Substitutions in a nanobody against a DUF2891 family protein

A surface that mixes greasy side chains with charged ones poses an awkward chemical problem: a binder has to cover the nonpolar parts without stranding a charge away from water or a partner. The target here, a DUF2891 family protein from Bacteroidota, offered such a site on a mostly helical face, with leucine, isoleucine and valine lying among lysine, arginine and glutamate. All structures and binding effects described here were predicted, and none were measured.

Target sequence: MKYYLAALLVTTSLCFSQQLTEVQAVALAKLPMKCLQQEYPNKLSQMLADSTELAGPKTLHPAFYGCFDWHSSVHGHWSLVYLLNRFPNLAGREEIINKLKINLSKENIAQEIAYLNKKPL

Starting nanobody: QVQLVESGGGPVEAGGSLRLSCAASGRTSSIDVMAWFRQAPGKEREFLSVLNLDTGSTSIADSVKGRFTMSRDPAKITVYLQMNGLKPEDTAVYYCAAADSVLPVLLKDKYYYDDWGQGTQVTVSS

Computed backbone of the complex, before any changes:
Amino acid sequence: MKYYLAALLVTTSLCFSQQLTEVQAVALAKLPMKCLQQEYPNKLSQMLADSTELAGPKTLHPAFYGCFDWHSSVHGHWSLVYLLNRFPNLAGREEIINKLKINLSKENIAQEIAYLNKKPL
Amino acid sequence: QVQLVESGGGPVEAGGSLRLSCAASGRTSSIDVMAWFRQAPGKEREFLSVLNLDTGSTSIADSVKGRFTMSRDPAKITVYLQMNGLKPEDTAVYYCAAADSVLPVLLKDKYYYDDWGQGTQVTVSS
Repeated sequence: MKYYLAALLVTTSLCFSQQLTEVQAVALAKLPMKCLQQEYPNKLSQMLADSTELAGPKTLHPAFYGCFDWHSSVHGHWSLVYLLNRFPNLAGREEIINKLKINLSKENIAQEIAYLNKKPL
Repeated sequence: QVQLVESGGGPVEAGGSLRLSCAASGRTSSIDVMAWFRQAPGKEREFLSVLNLDTGSTSIADSVKGRFTMSRDPAKITVYLQMNGLKPEDTAVYYCAAADSVLPVLLKDKYYYDDWGQGTQVTVSS
């Protein structure tokens, strides 16, 4: 009984210690790298006060317009940042950082914050 | 466009101190962060320190913490690297870099920075 429980704890620890490989990390980066700057298709969910608020996804969400909707865009950015930090020698690192810098520019982030401050009733 | 000019390098004896300067010119209103890197012969460019020009906050690499301090001139876009207790392994070309955004998790990555100085040589003799 005691040795079985100790063996079980050891095996569960070993299972949880498995880590992503760099090959898997490059594969995981492919989707966000494809979609982060792809404006359409897009699911905008917002309430318009009048016609002056009509605008396309990139105009409304200049940082987070890609990957179909705002949530997927934010998750795509987070995924790339995670992979860059986890894999210091990640293949394609320069291209990933360049795409993040374009989308997450100071101006784009300021407009995203302004959008959030206008949340509808 | 931003131009960065480093100065203050040169030879120094082990245990000595140097203060590097980096002056920015051009479209300096777009600069949000400035950083110091170094590159020893045969090695990759290594992050040393970064300063946020709006908040004044700094971050410094563990390898030089306690010996190197980054600061800025409050009147202009100039940053400094104070290097104390210099060792022969600190021999390198020291680079100043600048970026127009603050993405904290990326500030240690050389690919984050768009603008670079030409570098200044620091040579620490034993």

Residues are numbered sequentially along each chain, not by an antibody scheme. In the starting model, the binder's contacts came from CDR3, apart from D32 in CDR1. Each round made one substitution in the running best and was compared with it.

Round 1. The first substitution was D to V at position 109, in CDR3. The aspartate had formed a salt bridge with target R93 and packed against both R93 and I97. The variant ranked far lower and was dropped. No reliable bound arrangement emerged, so there were no new contacts to inspect. Valine is of similar size but cannot pair with arginine, which suggested that the charge mattered here.

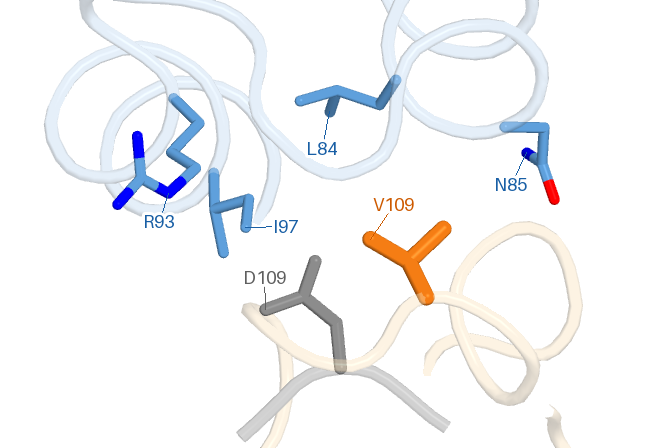
D to V at binder position 109 near target R93 and I97, with the old side chain gray, the new one orange and target residues blue. Only one of the repeated predictions is pictured each time, with dashes for its possible hydrogen bonds; only those that persist from model to model count as bonds in the text.

Round 2. In CDR3, S to Q at position 101 replaced a serine that only grazed target K106. This was expected to enhance affinity, and the variant became the running best. The glutamine hydrogen-bonded to the backbone of target K106. Its longer side chain probably carried a polar group across a gap that serine could not span.

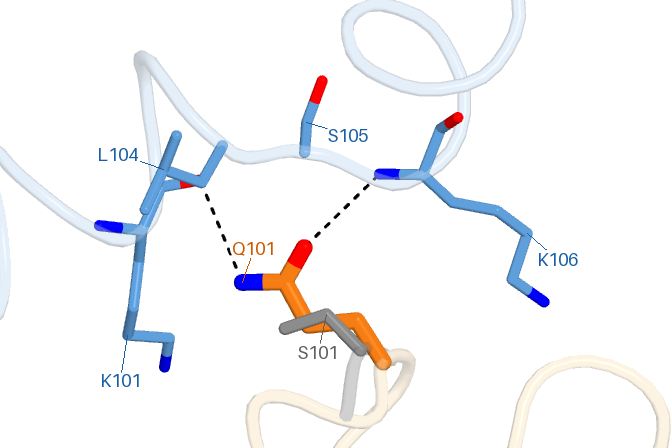
S to Q at binder position 101, with target K101, L104, S105 and K106.

Round 3. Next came D to Y at position 109, replacing the aspartate that paired with target R93 and lay against I97. A large reduction in affinity was expected, and the aspartate stayed. The complex could not be modelled with confidence. Since a small aliphatic residue and a large aromatic one had both fared badly, the simplest inference was their shared loss of the negative charge facing R93.

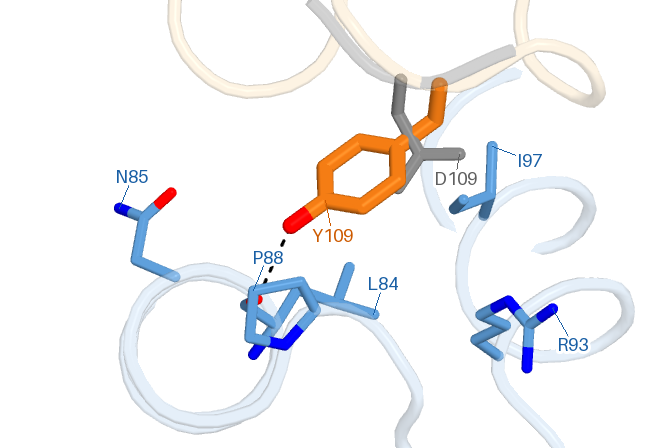
D to Y at binder position 109, with target L84, N85, P88, R93 and I97.

Round 4. The binder's CDR3 leucine that rested on target L104 was changed, L to Y at position 103. The result ranked lower and was not kept. Tyrosine still packed against L104 and added a hydrogen bond to its backbone, so the contacts alone did not explain the drop. A broad, rigid ring may have fitted this spot less comfortably than leucine.

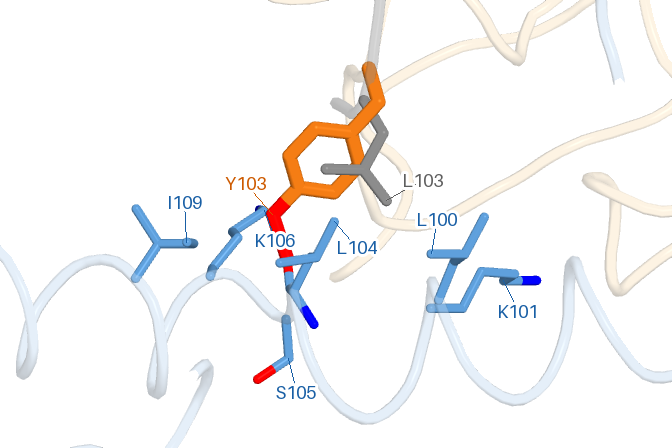
L to Y at binder position 103, with target residues including L100, K101 and L104.

Round 5. Y to R at position 111 exchanged a CDR3 ring that lay across target R93, E94 and I97. It ranked far below the running best and was discarded. No dependable binding geometry was found. Arginine might in principle have paired with E94, but it also brought a positive charge near R93 and removed the flat surface covering I97, and either could have been costly.

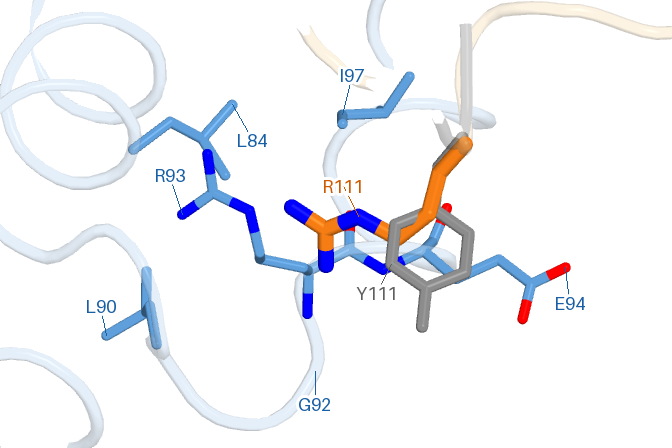
Y to R at binder position 111, laid onto the earlier design's pose, with target residues including R93, E94 and I97.

Round 6. In CDR1, D to Y at position 32 altered the salt-bridge partner of target K106. The substitution was expected to reduce affinity, so D32 remained. Tyrosine made only glancing contact with the lysine, and its extra surface apparently did not make up for the lost charge pair.

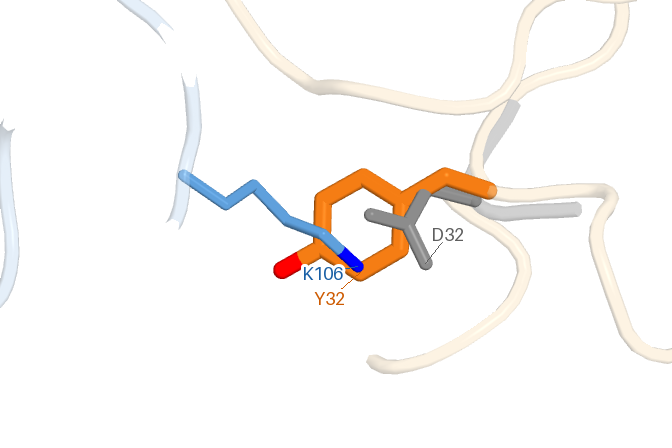
D to Y at binder position 32, with target K106.

Round 7. Another salt bridge linked CDR3 to target K101, and its acidic side was changed by D to S at position 114. This variant ranked lower and was set aside. The serine hardly reached K101. Being shorter and neutral, it was presumably a poor stand-in for a carboxylate beside the lysine's positive tip.

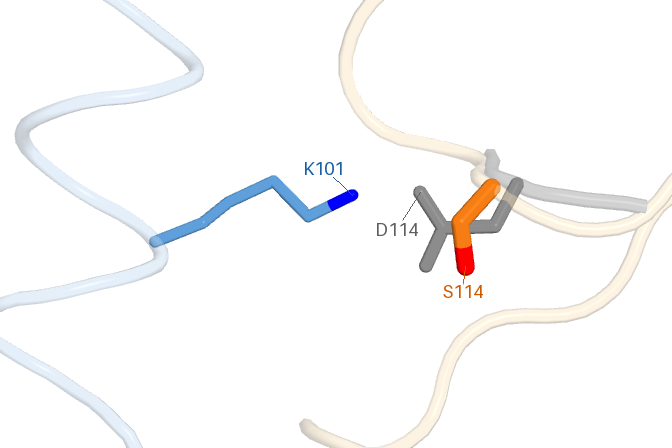
D to S at binder position 114, with target K101.

Round 8. Y to F at position 112 removed the hydroxyl from a CDR3 residue that, in the running best, packed against target I97 and K101 and hydrogen-bonded to K101 through its own backbone. The variant ranked higher and took over as the running best. Phenylalanine kept the backbone bond and the packing on K101, though not the contact with I97. Meanwhile, binder Q101 gained packing against target K101 and a hydrogen bond to the backbone of target L104. The hydroxyl was evidently dispensable, and its removal may have let the loop settle more favorably.

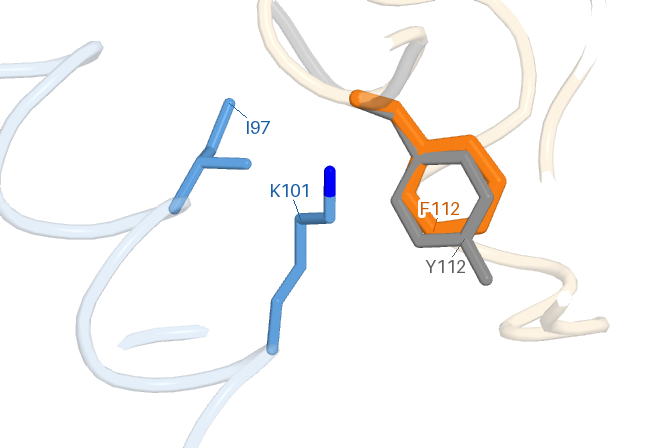
Y to F at binder position 112, with target I97 and K101.

Round 9. With L to V at position 103, the side chain being replaced now touched target K101 as well as L104. Affinity was expected to fall, and leucine was retained. Valine held on to L104 but lost K101. One carbon shorter, it probably could not reach across to the nonpolar stem of the lysine.

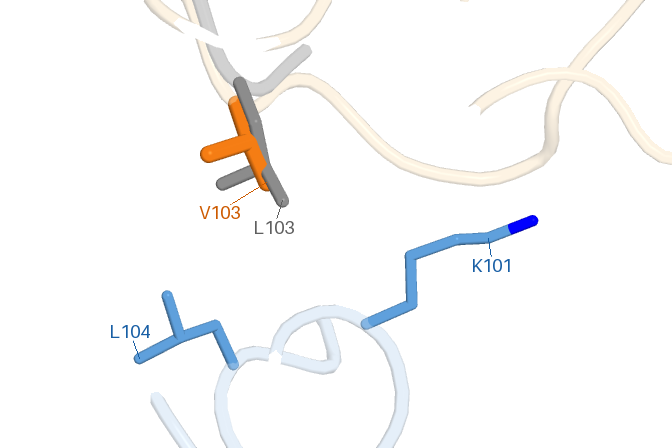
L to V at binder position 103, with target K101 and L104.

Round 10. V to G at position 105 took away a CDR3 side chain that had packed against target V81. The change was expected to enhance affinity and was carried forward into the running best. The V81 contact disappeared, but the glycine's backbone hydrogen-bonded to target N85, and binder D32 gained packing against target K106. Glycine can adopt backbone angles that valine cannot, so the loop may have been freed to approach N85 more closely.

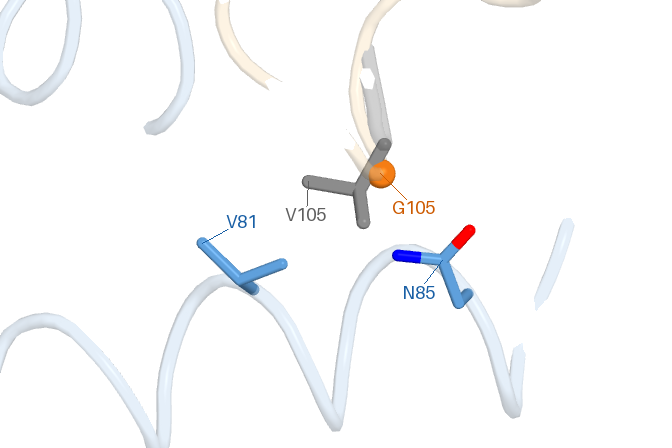
V to G at binder position 105, with target V81 and N85.

Round 11. The leucine lying against target K101 and L104 was swapped for its isomer, L to I at position 103. The ranking was essentially unchanged, and the running best kept leucine. Isoleucine packed against the same target residues. Taken with the valine and tyrosine results, this suggested that an aliphatic side chain of the right size mattered more than where it branched.

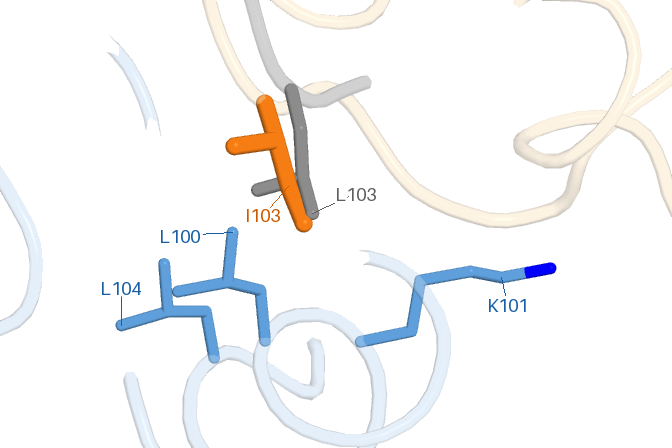
L to I at binder position 103, with target L100, K101 and L104.

Round 12. A to D at position 99 changed a CDR3 alanine with no consistent target contact. The variant ranked about level with the running best and was not adopted. The aspartate formed a salt bridge with target K101, while binder D32 lost its packing against target K106. These effects may have offset each other, or K101, already paired with binder D114, may have had little to gain from another acid.

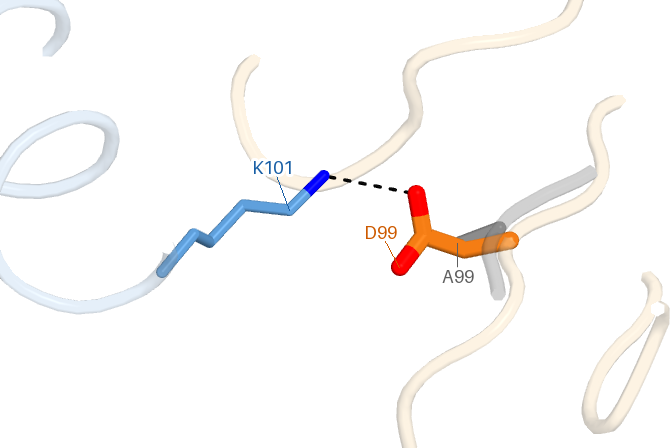
A to D at binder position 99, with target K101.

Round 13. The ring covering target R93, E94 and I97 was replaced by Y to Q at position 111. A lower ranking followed, and tyrosine stayed. Glutamine touched E94 and hydrogen-bonded to its backbone, but no longer packed against R93 or I97. Both replacements here had removed the aromatic face, which pointed to its value, while arginine's positive charge could explain why that variant had fared worse still.

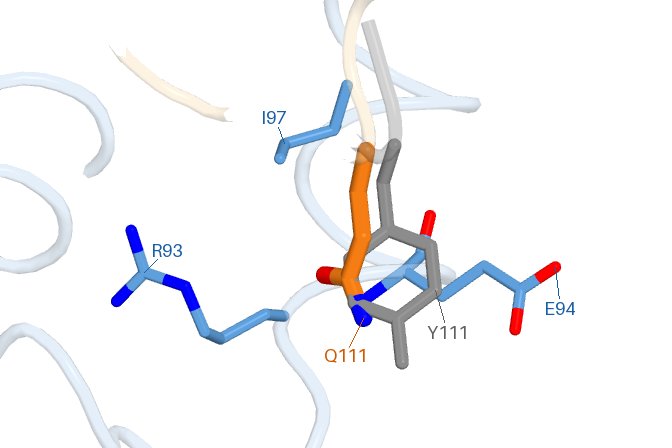
Y to Q at binder position 111, with target R93, E94 and I97.

Round 14. In CDR2, N to R at position 52 replaced an asparagine that made no lasting contact with the target. Little change in affinity was expected, and the running best stood. The arginine found no regular partner either, probably because this position lay too far from the target surface.

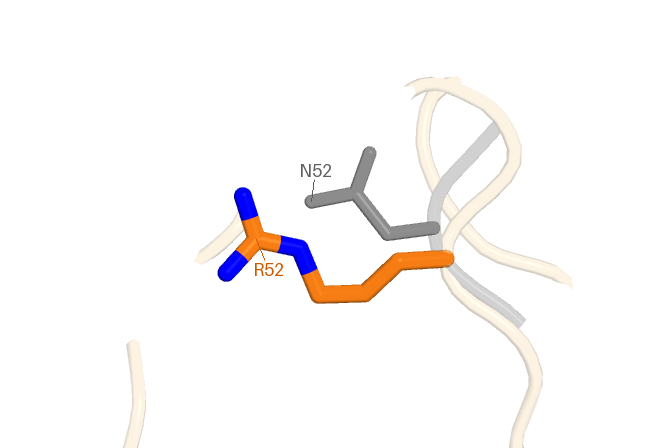
N to R at binder position 52, with no target residue close enough to be drawn.

Round 15. L to D at position 103 put an acid in place of the leucine packed against target K101 and L104. The variant ranked far lower and was dropped. Its placement on the target was too uncertain to interpret. Despite the nearby lysine, a carboxylate here would likely have had to shed water against nonpolar L104 while giving up leucine's packing.

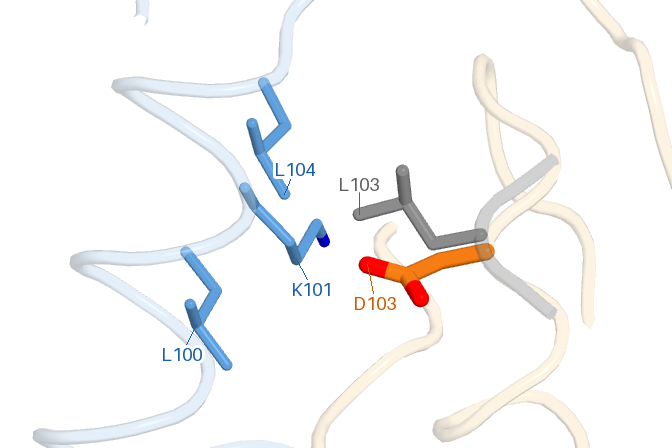
L to D at binder position 103, laid onto the earlier design's pose, with target L100, K101 and L104.

The best design overall came from round 10 and carried S to Q at position 101, V to G at position 105 and Y to F at position 112. It ranked far higher than the starting nanobody, although its predicted interface was only moderately confident.

Final nanobody: QVQLVESGGGPVEAGGSLRLSCAASGRTSSIDVMAWFRQAPGKEREFLSVLNLDTGSTSIADSVKGRFTMSRDPAKITVYLQMNGLKPEDTAVYYCAAADQVLPGLLKDKYFYDDWGQGTQVTVSS

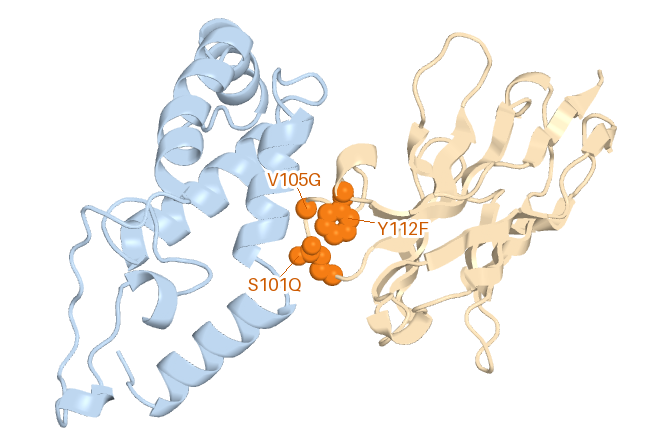
The whole final complex, with the target pale blue, the binder pale orange and the side chains that differ from the start as orange spheres.

For this target, the predictions favored acidic binder residues opposite the basic ones: D109 at target R93, D114 at target K101 and D32 at target K106, with position 109 the least tolerant of the replacements tried. Between those pairs, they favored an aromatic ring at binder position 111 over target R93, E94 and I97, phenylalanine at 112 against target K101, and leucine or isoleucine at 103 against target K101 and L104. Binder L106 also packed against target L100 in the final model but was never varied.

The models further favored glutamine at binder position 101, which ended up hydrogen-bonding to the backbone of target K101 and L104, and glycine at binder position 105, whose backbone met target N85. They argued against neutralizing the three aspartates, putting arginine or glutamine at 111, or making 103 smaller, aromatic or acidic. Extra charges at binder positions 52 and 99 brought no predicted benefit, and a new hydrogen bond did not pay for the loss of a well-fitted side chain at 103 or 111.